Design review of a minibinder against a four helix bundle protein

The starting design was a 65-residue minibinder that lay against its target, a four helix bundle protein, using its second and third helices. All structures and outcomes here were computed, and none was checked by experiment.

Target sequence: MKSFRDLNIWKNAIKLVKLIYEITQTFPNSEIYGLTSQIRRAAVSVPSNIAEGHIRRHTAEFKQFLFIALGSLAELETQITISNELGYVNKDSKETVIQTIVVLSKQIRSLISKLTPNPQPLTPKI

Starting binder: SSDEELYRALREAMEQVRRSPDEDAMLEALLKLILAILENDNNDETAIEVFAEFTRFVRAFRRRR

The predicted pose of the binder on its target:
Amino acid sequence: MKSFRDLNIWKNAIKLVKLIYEITQTFPNSEIYGLTSQIRRAAVSVPSNIAEGHIRRHTAEFKQFLFIALGSLAELETQITISNELGYVNKDSKETVIQTIVVLSKQIRSLISKLTPNPQPLTPKI
Amino acid sequence: SSDEELYRALREAMEQVRRSPDEDAMLEALLKLILAILENDNNDETAIEVFAEFTRFVRAFRRRR
Repeated sequence: MKSFRDLNIWKNAIKLVKLIYEITQTFPNSEIYGLTSQIRRAAVSVPSNIAEGHIRRHTAEFKQFLFIALGSLAELETQITISNELGYVNKDSKETVIQTIVVLSKQIRSLISKLTPNPQPLTPKI
Repeated sequence: SSDEELYRALREAMEQVRRSPDEDAMLEALLKLILAILENDNNDETAIEVFAEFTRFVRAFRRRR
């Protein structure tokens, strides 16, 4: 479904990627191929899957991409929590990321819910 | 127009990946595209389509087509 909602969720995911890149720029060089790379990949996966699902014709494919995006958000939450425990991310930055993840996750789950009860044979309205 | 700016950003991102096809270059190209999307007029439909085209390009590039 191409809707205003898909685009708003996607734009919020794009802003999360920017936030993650900014936060991880100060991570130690020893993490370049470890935690820094892993966090950035998880963050990028979120808007990538939303966009991929957005352009698909079938509701089942769209939902599959949205579930993958939820998995990436869960992975990112774990990774930012670990980063805070290692001293790479301060408490305020961690909480900002967690809050963004929670909001995005709720939005994506709400979108999945609307897609689930609706697929009926079409009656063209246009 | 902002559509033309977004498609130019897409072409530049794809060229950057072609020049340096490692994972860091792909992530850097994606970041530049994201910044271009955030800086341009909000034609959100064009932006999401441009972004999706880049992600498909990277996926195909990784598979050697």

On binder helix 2, L30, L31, I34, L35, I37 and L38 covered the target's W10, I14, V17, K18, Y21 and V44. On helix 3, I48 and F51 met the patch around the target's W10 and A51. Salt bridges joined the binder's E23, D44 and R59 to the target's R41, K11 and E52, respectively. Mutations below always refer to the binder.

1. D44A replaced a helix 3 aspartate that touched the target's L7 and paired with its K11. It was evaluated for its effect on predicted binding, and the call was neutral. Alanine kept only the L7 contact, suggesting that the salt bridge contributed little.

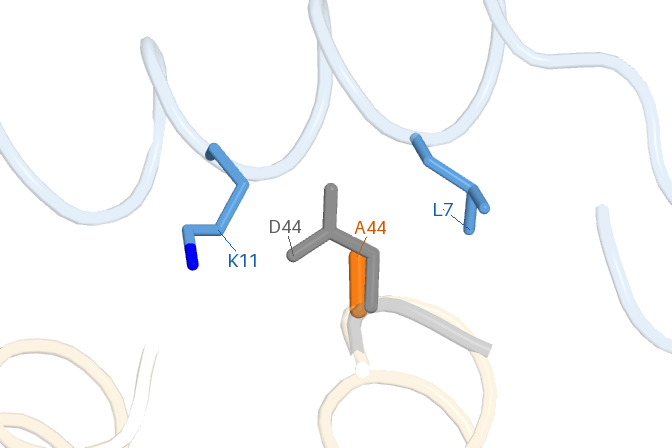
D44A beside the target's L7 and K11, with the old side chain gray, the new one orange and target residues blue. In every panel, a dashed line is a polar contact in that particular model; only those that persist from model to model count as bonds in the text.

2. E23Y+A47F changed the helix 2 partner of the target's R41 and a helix 3 alanine against its W10. Predicted engagement of the target waned sharply. The variant could not be placed reliably, so neither aromatic ring could be blamed alone.

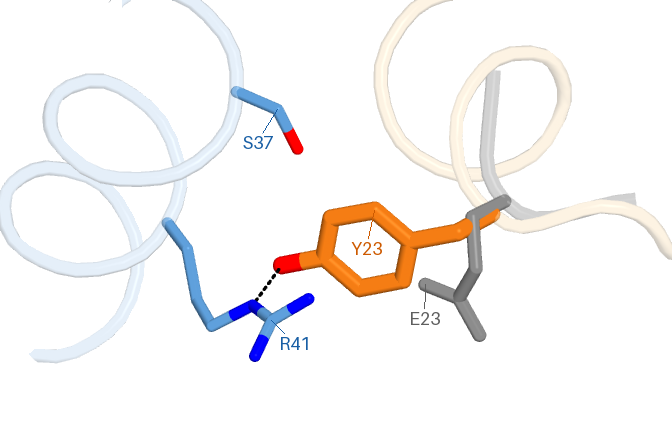
E23Y with the target's S37 and R41.

3. E49K reversed a charge on helix 3 that had no consistent target partner. The complex showed essentially unchanged predicted binding. Lysine only grazed the target's I55, probably too peripheral a contact to matter.

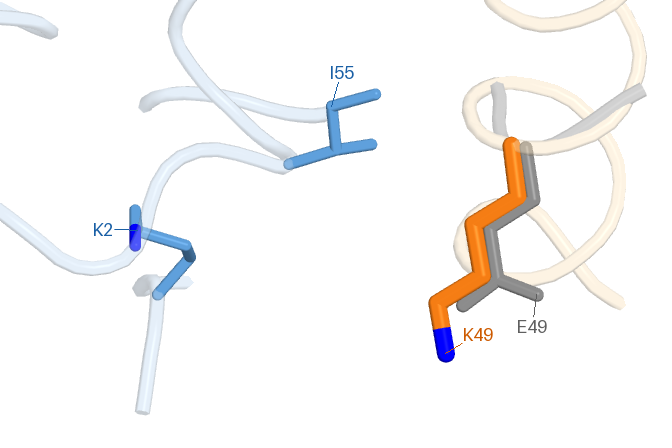
E49K with the target's K2 and I55.

4. L31S+I48H altered a leucine against the target's Y21 and an isoleucine among its L7, W10, A51 and H54. The computed call was strongly unfavorable. No dependable binding arrangement emerged, plausibly because both helices had traded a hydrophobic contact for a polar group.

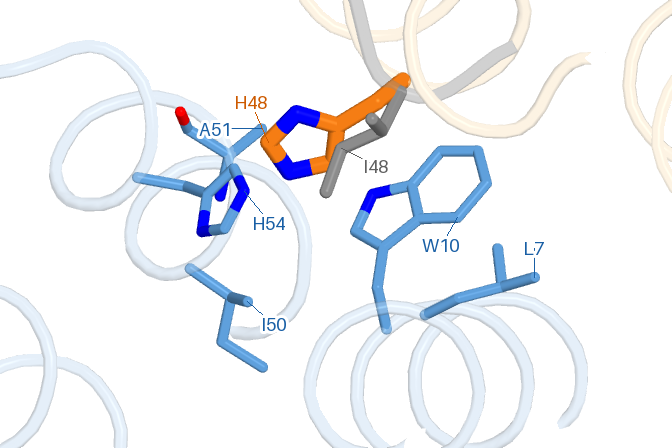
I48H with the target's L7, W10, I50, A51 and H54.

5. L31I changed only the leucine against the target's Y21. Modelled engagement intensified, and this variant became the running best. Isoleucine reached the target's R40 and V44 as well as Y21. Nearby, binder L27 settled against the target's R41 and V44, and binder D24 took over the R41 salt bridge from E23. Branching nearer the backbone apparently seated this end of helix 2 better, despite some lost helix 3 contacts.

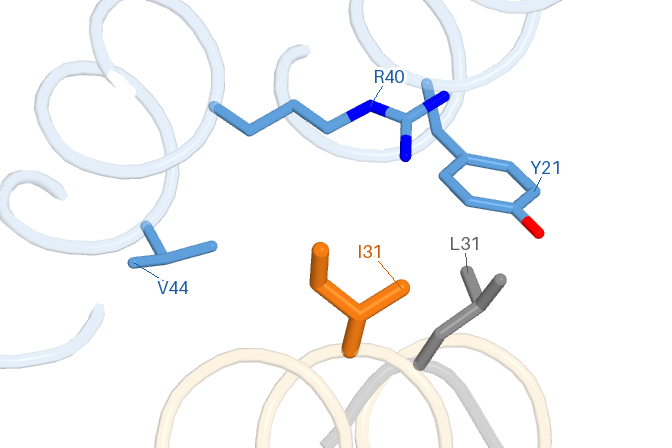
L31I with the target's Y21, R40 and V44.

6. A47Y enlarged the alanine facing the target's W10. Following the mutation, the complex showed impaired predicted binding. Tyrosine still touched only W10, and hydrogen bonds gained elsewhere did not compensate. The site may lack room for a ring, which would also fit the earlier variant containing A47F.

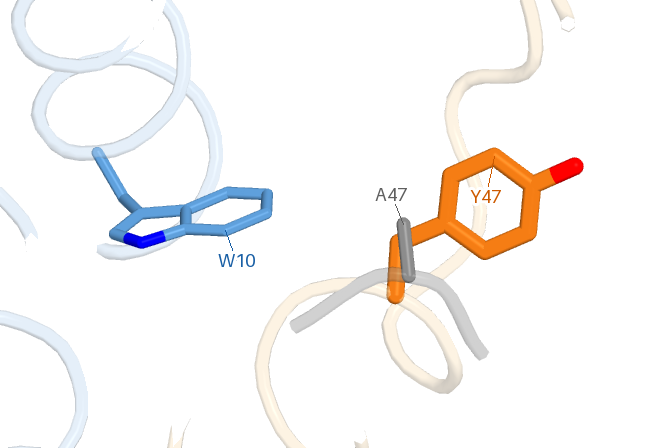
A47Y against the target's W10.

7. L35K replaced a helix 2 leucine that now rested on the target's K18 and Y21. The call on predicted binding was strongly unfavorable. Lysine held neither contact. Leucine had probably lain along the hydrocarbon stem of K18, where a second positive charge would be repelled.

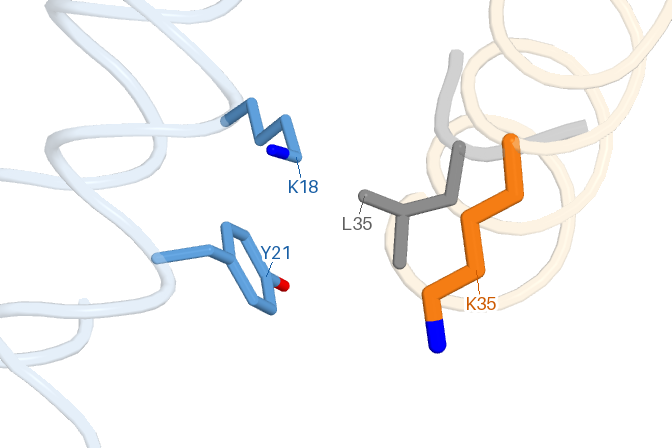
L35K with the target's K18 and Y21.

8. E23L changed a glutamate whose backbone hydrogen-bonded to the target's R41. Predicted engagement waned. Leucine merely brushed the target's S37 and R41, and binder D24 lost its salt bridge. An acidic side chain seemed better suited to this positively charged edge.

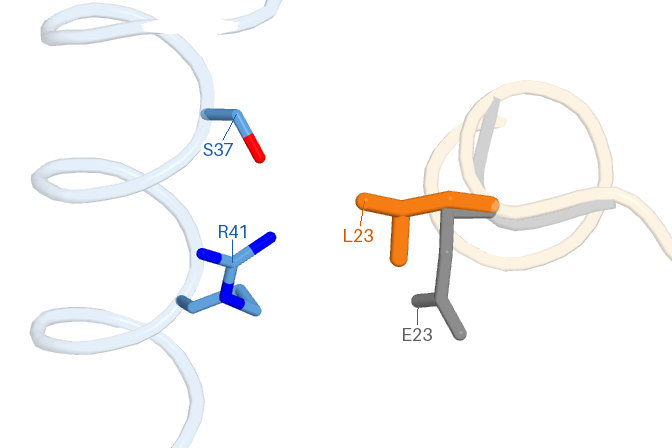
E23L with the target's S37 and R41, the old binder overlaid on the new pose.

9. L38F replaced the helix 2 leucine lying across the target's I14, K15 and K18. The modelled complex showed impaired binding. Phenylalanine touched the same residues, so the contacts did not explain the decline.

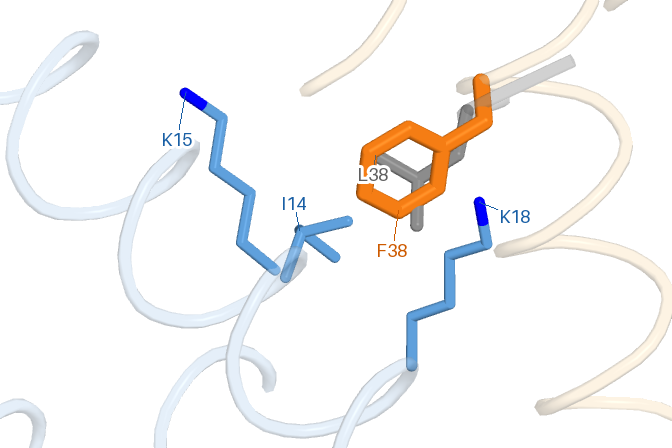
L38F with the target's I14, K15 and K18.

10. L30V+I34R changed helix 2 residues that met the target's V44 and its I14 and V17, respectively. The computed call was strongly unfavorable, and the binder's placement became uncertain. Forcing arginine onto a hydrophobic patch was the likelier cause, though neither mutation was tested alone.

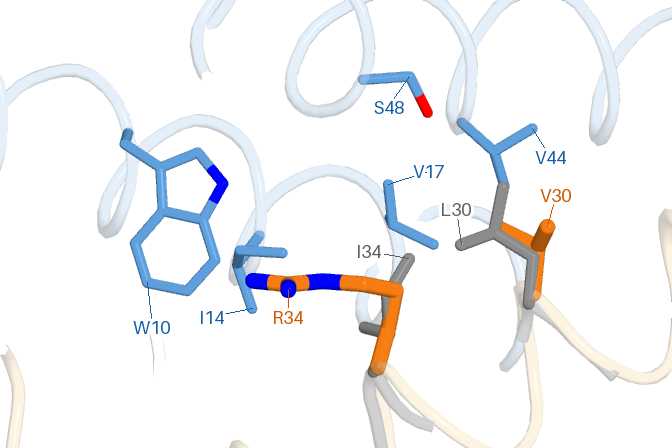
L30V+I34R overlaid on the earlier design's pose, with the target's W10, I14, V17, V44 and S48.

11. L27E+F51M altered a leucine against the target's R40, R41 and V44, and a phenylalanine against its W10, I14, P47, S48 and A51. Predicted engagement fell steeply. Glutamate only skimmed the target's S37 and R40, while methionine kept all the ring's partners. Lost hydrophobic cover at position 27, a looser fit at 51, or both could have been responsible.

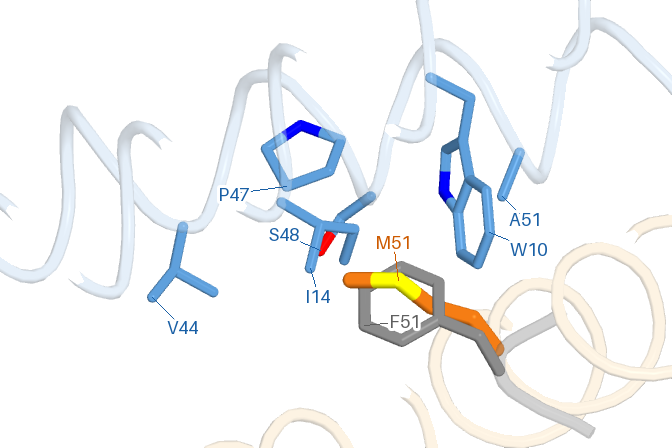
F51M with the target's W10, I14, V44, P47, S48 and A51.

12. L35R+F51Y changed the leucine on the target's K18 and Y21 and the same central phenylalanine. The complex showed greatly impaired predicted binding. Tyrosine kept the ring's contacts and added a hydrogen bond to the target's S48, but arginine found no lasting partner. Given L35K, the positive charge might have been enough to explain this, leaving the effect of tyrosine unknown.

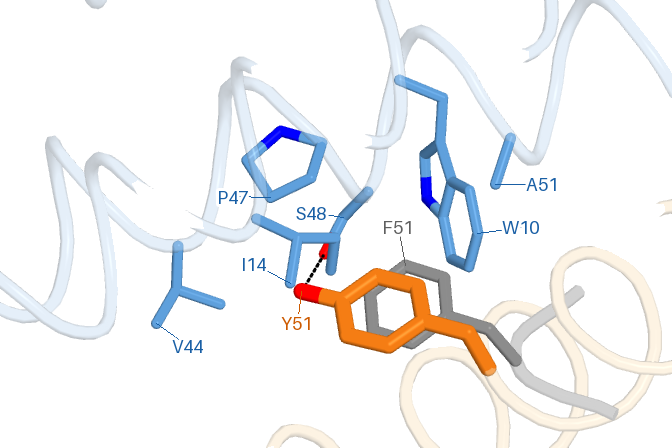
F51Y with the target's W10, I14, V44, P47, S48 and A51.

13. L27M+L35M replaced the leucines facing the target's R40, R41 and V44 and its K18 and Y21. The call on predicted binding was neutral, and the running best stood. Of those target partners, M27 kept V44 and M35 kept K18. Remaining uncharged and hydrophobic apparently sufficed, even with fewer contacts.

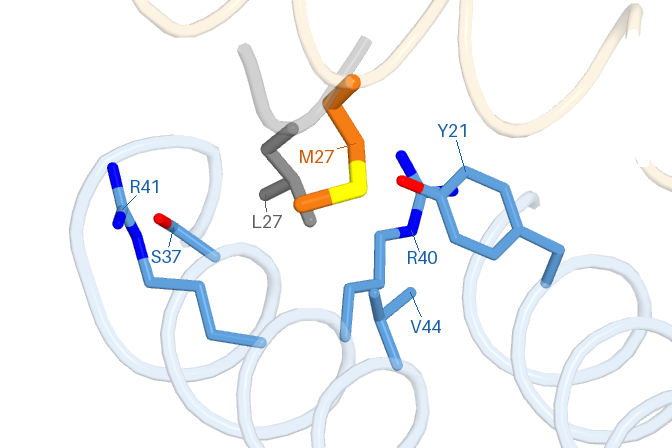
L27M with the target's Y21, S37, R40, R41 and V44.

14. E23Y+I34L+L35D+R59E changed residues that met, in order, the target's R41, its I14 and V17, its K18 and Y21, and its E52. Computed engagement waned. On the binder, Y23 made only glancing contacts, L34 kept its partners, D35 formed a salt bridge with the target's K18, and E59 lost hold of the target. Binder D24 and L27 also lost contacts. The individual effects could not be separated, but the milder decline than with L35K was consistent with K18 tolerating an acid better than a base.

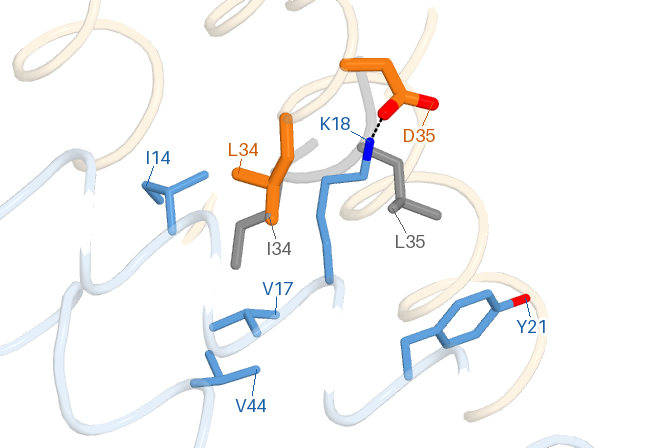
I34L and L35D with the target's I14, V17, K18, Y21 and V44.

15. D44E+F51Q altered the aspartate at the target's L7 and K11 and the phenylalanine between its W10 and P47. Following these mutations, predicted binding was severely impaired. The binder adopted a different pose, with E44 at the target's S3 and F4, and Q51 hydrogen-bonded to its H54. Since D44A had been tolerated, losing the hydrophobic ring was the more plausible cause.

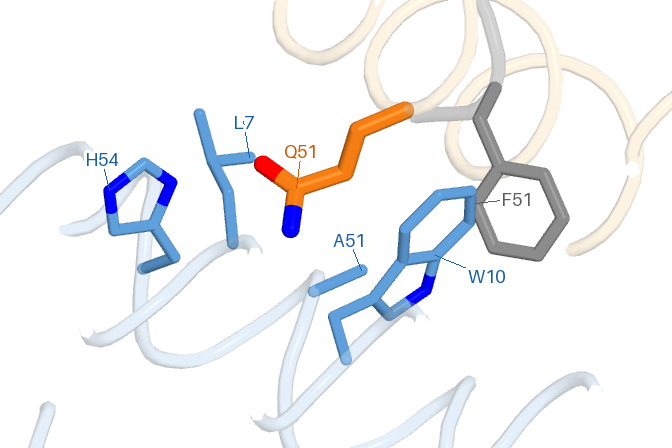
F51Q with the target's L7, W10, A51 and H54, the old binder overlaid on the new pose.

16. I48M+A52G changed the isoleucine among the target's L7, W10, A51 and H54 and an alanine against its I55. The computed call was favorable, and both mutations joined L31I in the running best. Methionine kept those partners and also reached the target's I50, while glycine lightly touched its A51. The longer, flexible side chain may have filled the pocket better, perhaps helped by space freed one helical turn away.

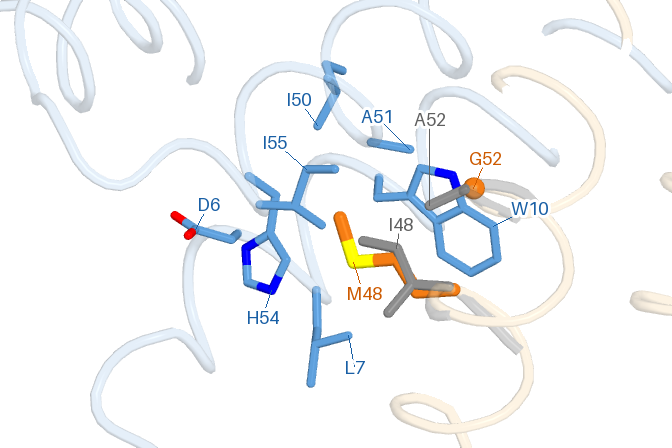
I48M+A52G with the target's D6, L7, W10, I50, A51, H54 and I55.

17. I31F replaced the isoleucine spanning the target's Y21, R40 and V44. Modelled engagement waned. Phenylalanine retained only Y21, and binder L35 lost its own contact with that tyrosine. As with the original leucine, the side chain's shape seemed less suited to bridging the site.

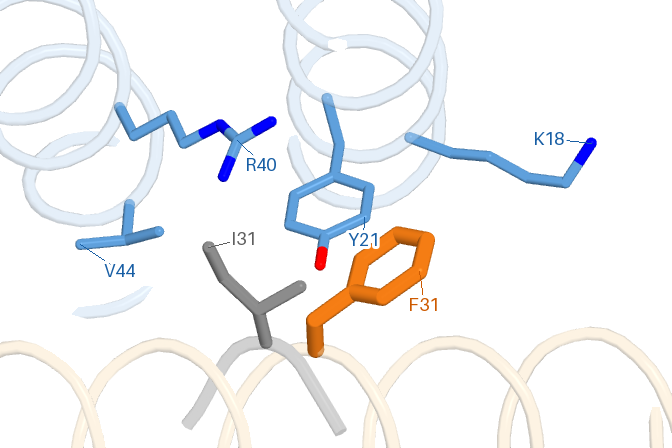
I31F with the target's K18, Y21, R40 and V44.

18. N42S changed a loop residue with no regular target contact. The complex showed about the same predicted binding, and the mutation was not kept. Serine also stayed clear of the target, which probably explained the indifference.

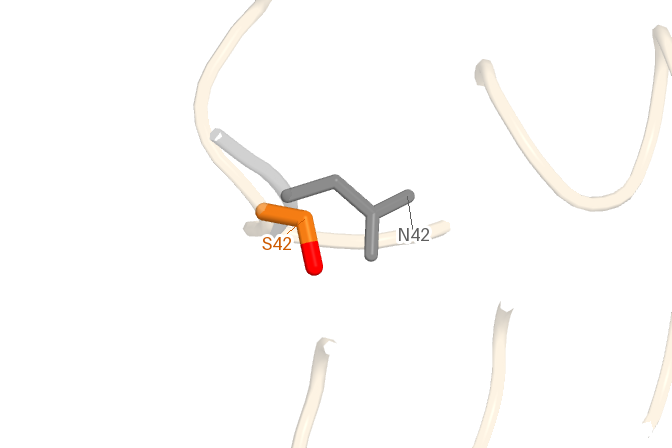
N42S, with no target residue close enough to draw.

19. V50L+T55V+A60E+F61V changed four helix 3 residues, of which only T55 had a steady target partner, S48. The call on predicted binding was favorable, and all four were carried forward. Valine touched the target's S48 and E52, while the other three remained off the interface. Binder E49 gained a salt bridge to the target's K2, and binder F51 lost contact with its I14. A more hydrophobic position 55 may have helped, as may changes within the binder, but no variant separated them.

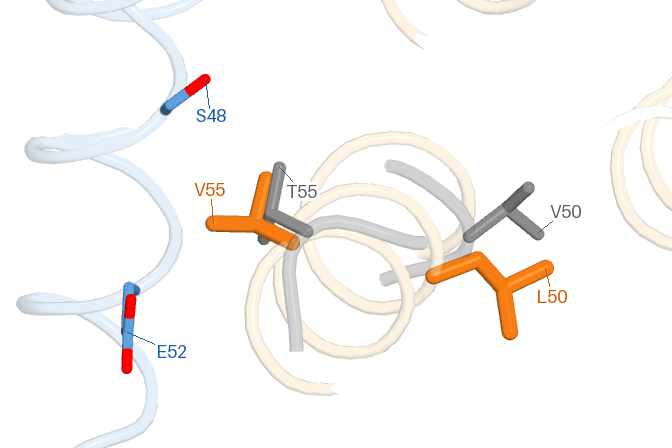
T55V and V50L with the target's S48 and E52.

This last variant was the best overall, combining L31I+I48M+V50L+A52G+T55V+A60E+F61V. Its predicted binding was far better than that of the starting design, and its interface was modelled with confidence.

Final binder: SSDEELYRALREAMEQVRRSPDEDAMLEALIKLILAILENDNNDETAMELFGEFVRFVREVRRRR

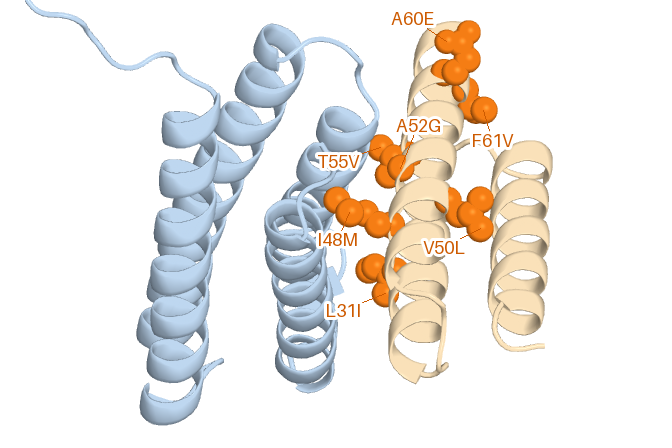
The final complex, with the target pale blue, the binder pale orange and the side chains that differ from the start as orange spheres.

The predictions favored a continuous hydrophobic face across two binder helices. On helix 2, that meant aliphatic side chains at 27, 30, 34, 35 and 38, covering the target's I14, V17, Y21 and V44 and the stems of its lysines and arginines. Isoleucine was preferred at 31, the only improvement traced to a single mutation. On helix 3, the favored arrangement around the target's W10 was alanine at 47, methionine at 48 paired with glycine at 52, and phenylalanine at 51, although replacements at 51 were never tested alone. Valine at 55 belonged to a favorable group of mutations.

At the rim, the best models kept acids at binder positions 23 and 24 near the target's R41 and arginine at 59 near its E52, while positions 42, 44 and 49 tolerated the changes tried. The predictions argued against a positive charge at 35, aromatic rings at 31, 38 or 47, and leucine at 23. On the weaker evidence of combined mutations, they also disfavored strongly polar or charged side chains at 27, 31, 34, 48 and 51.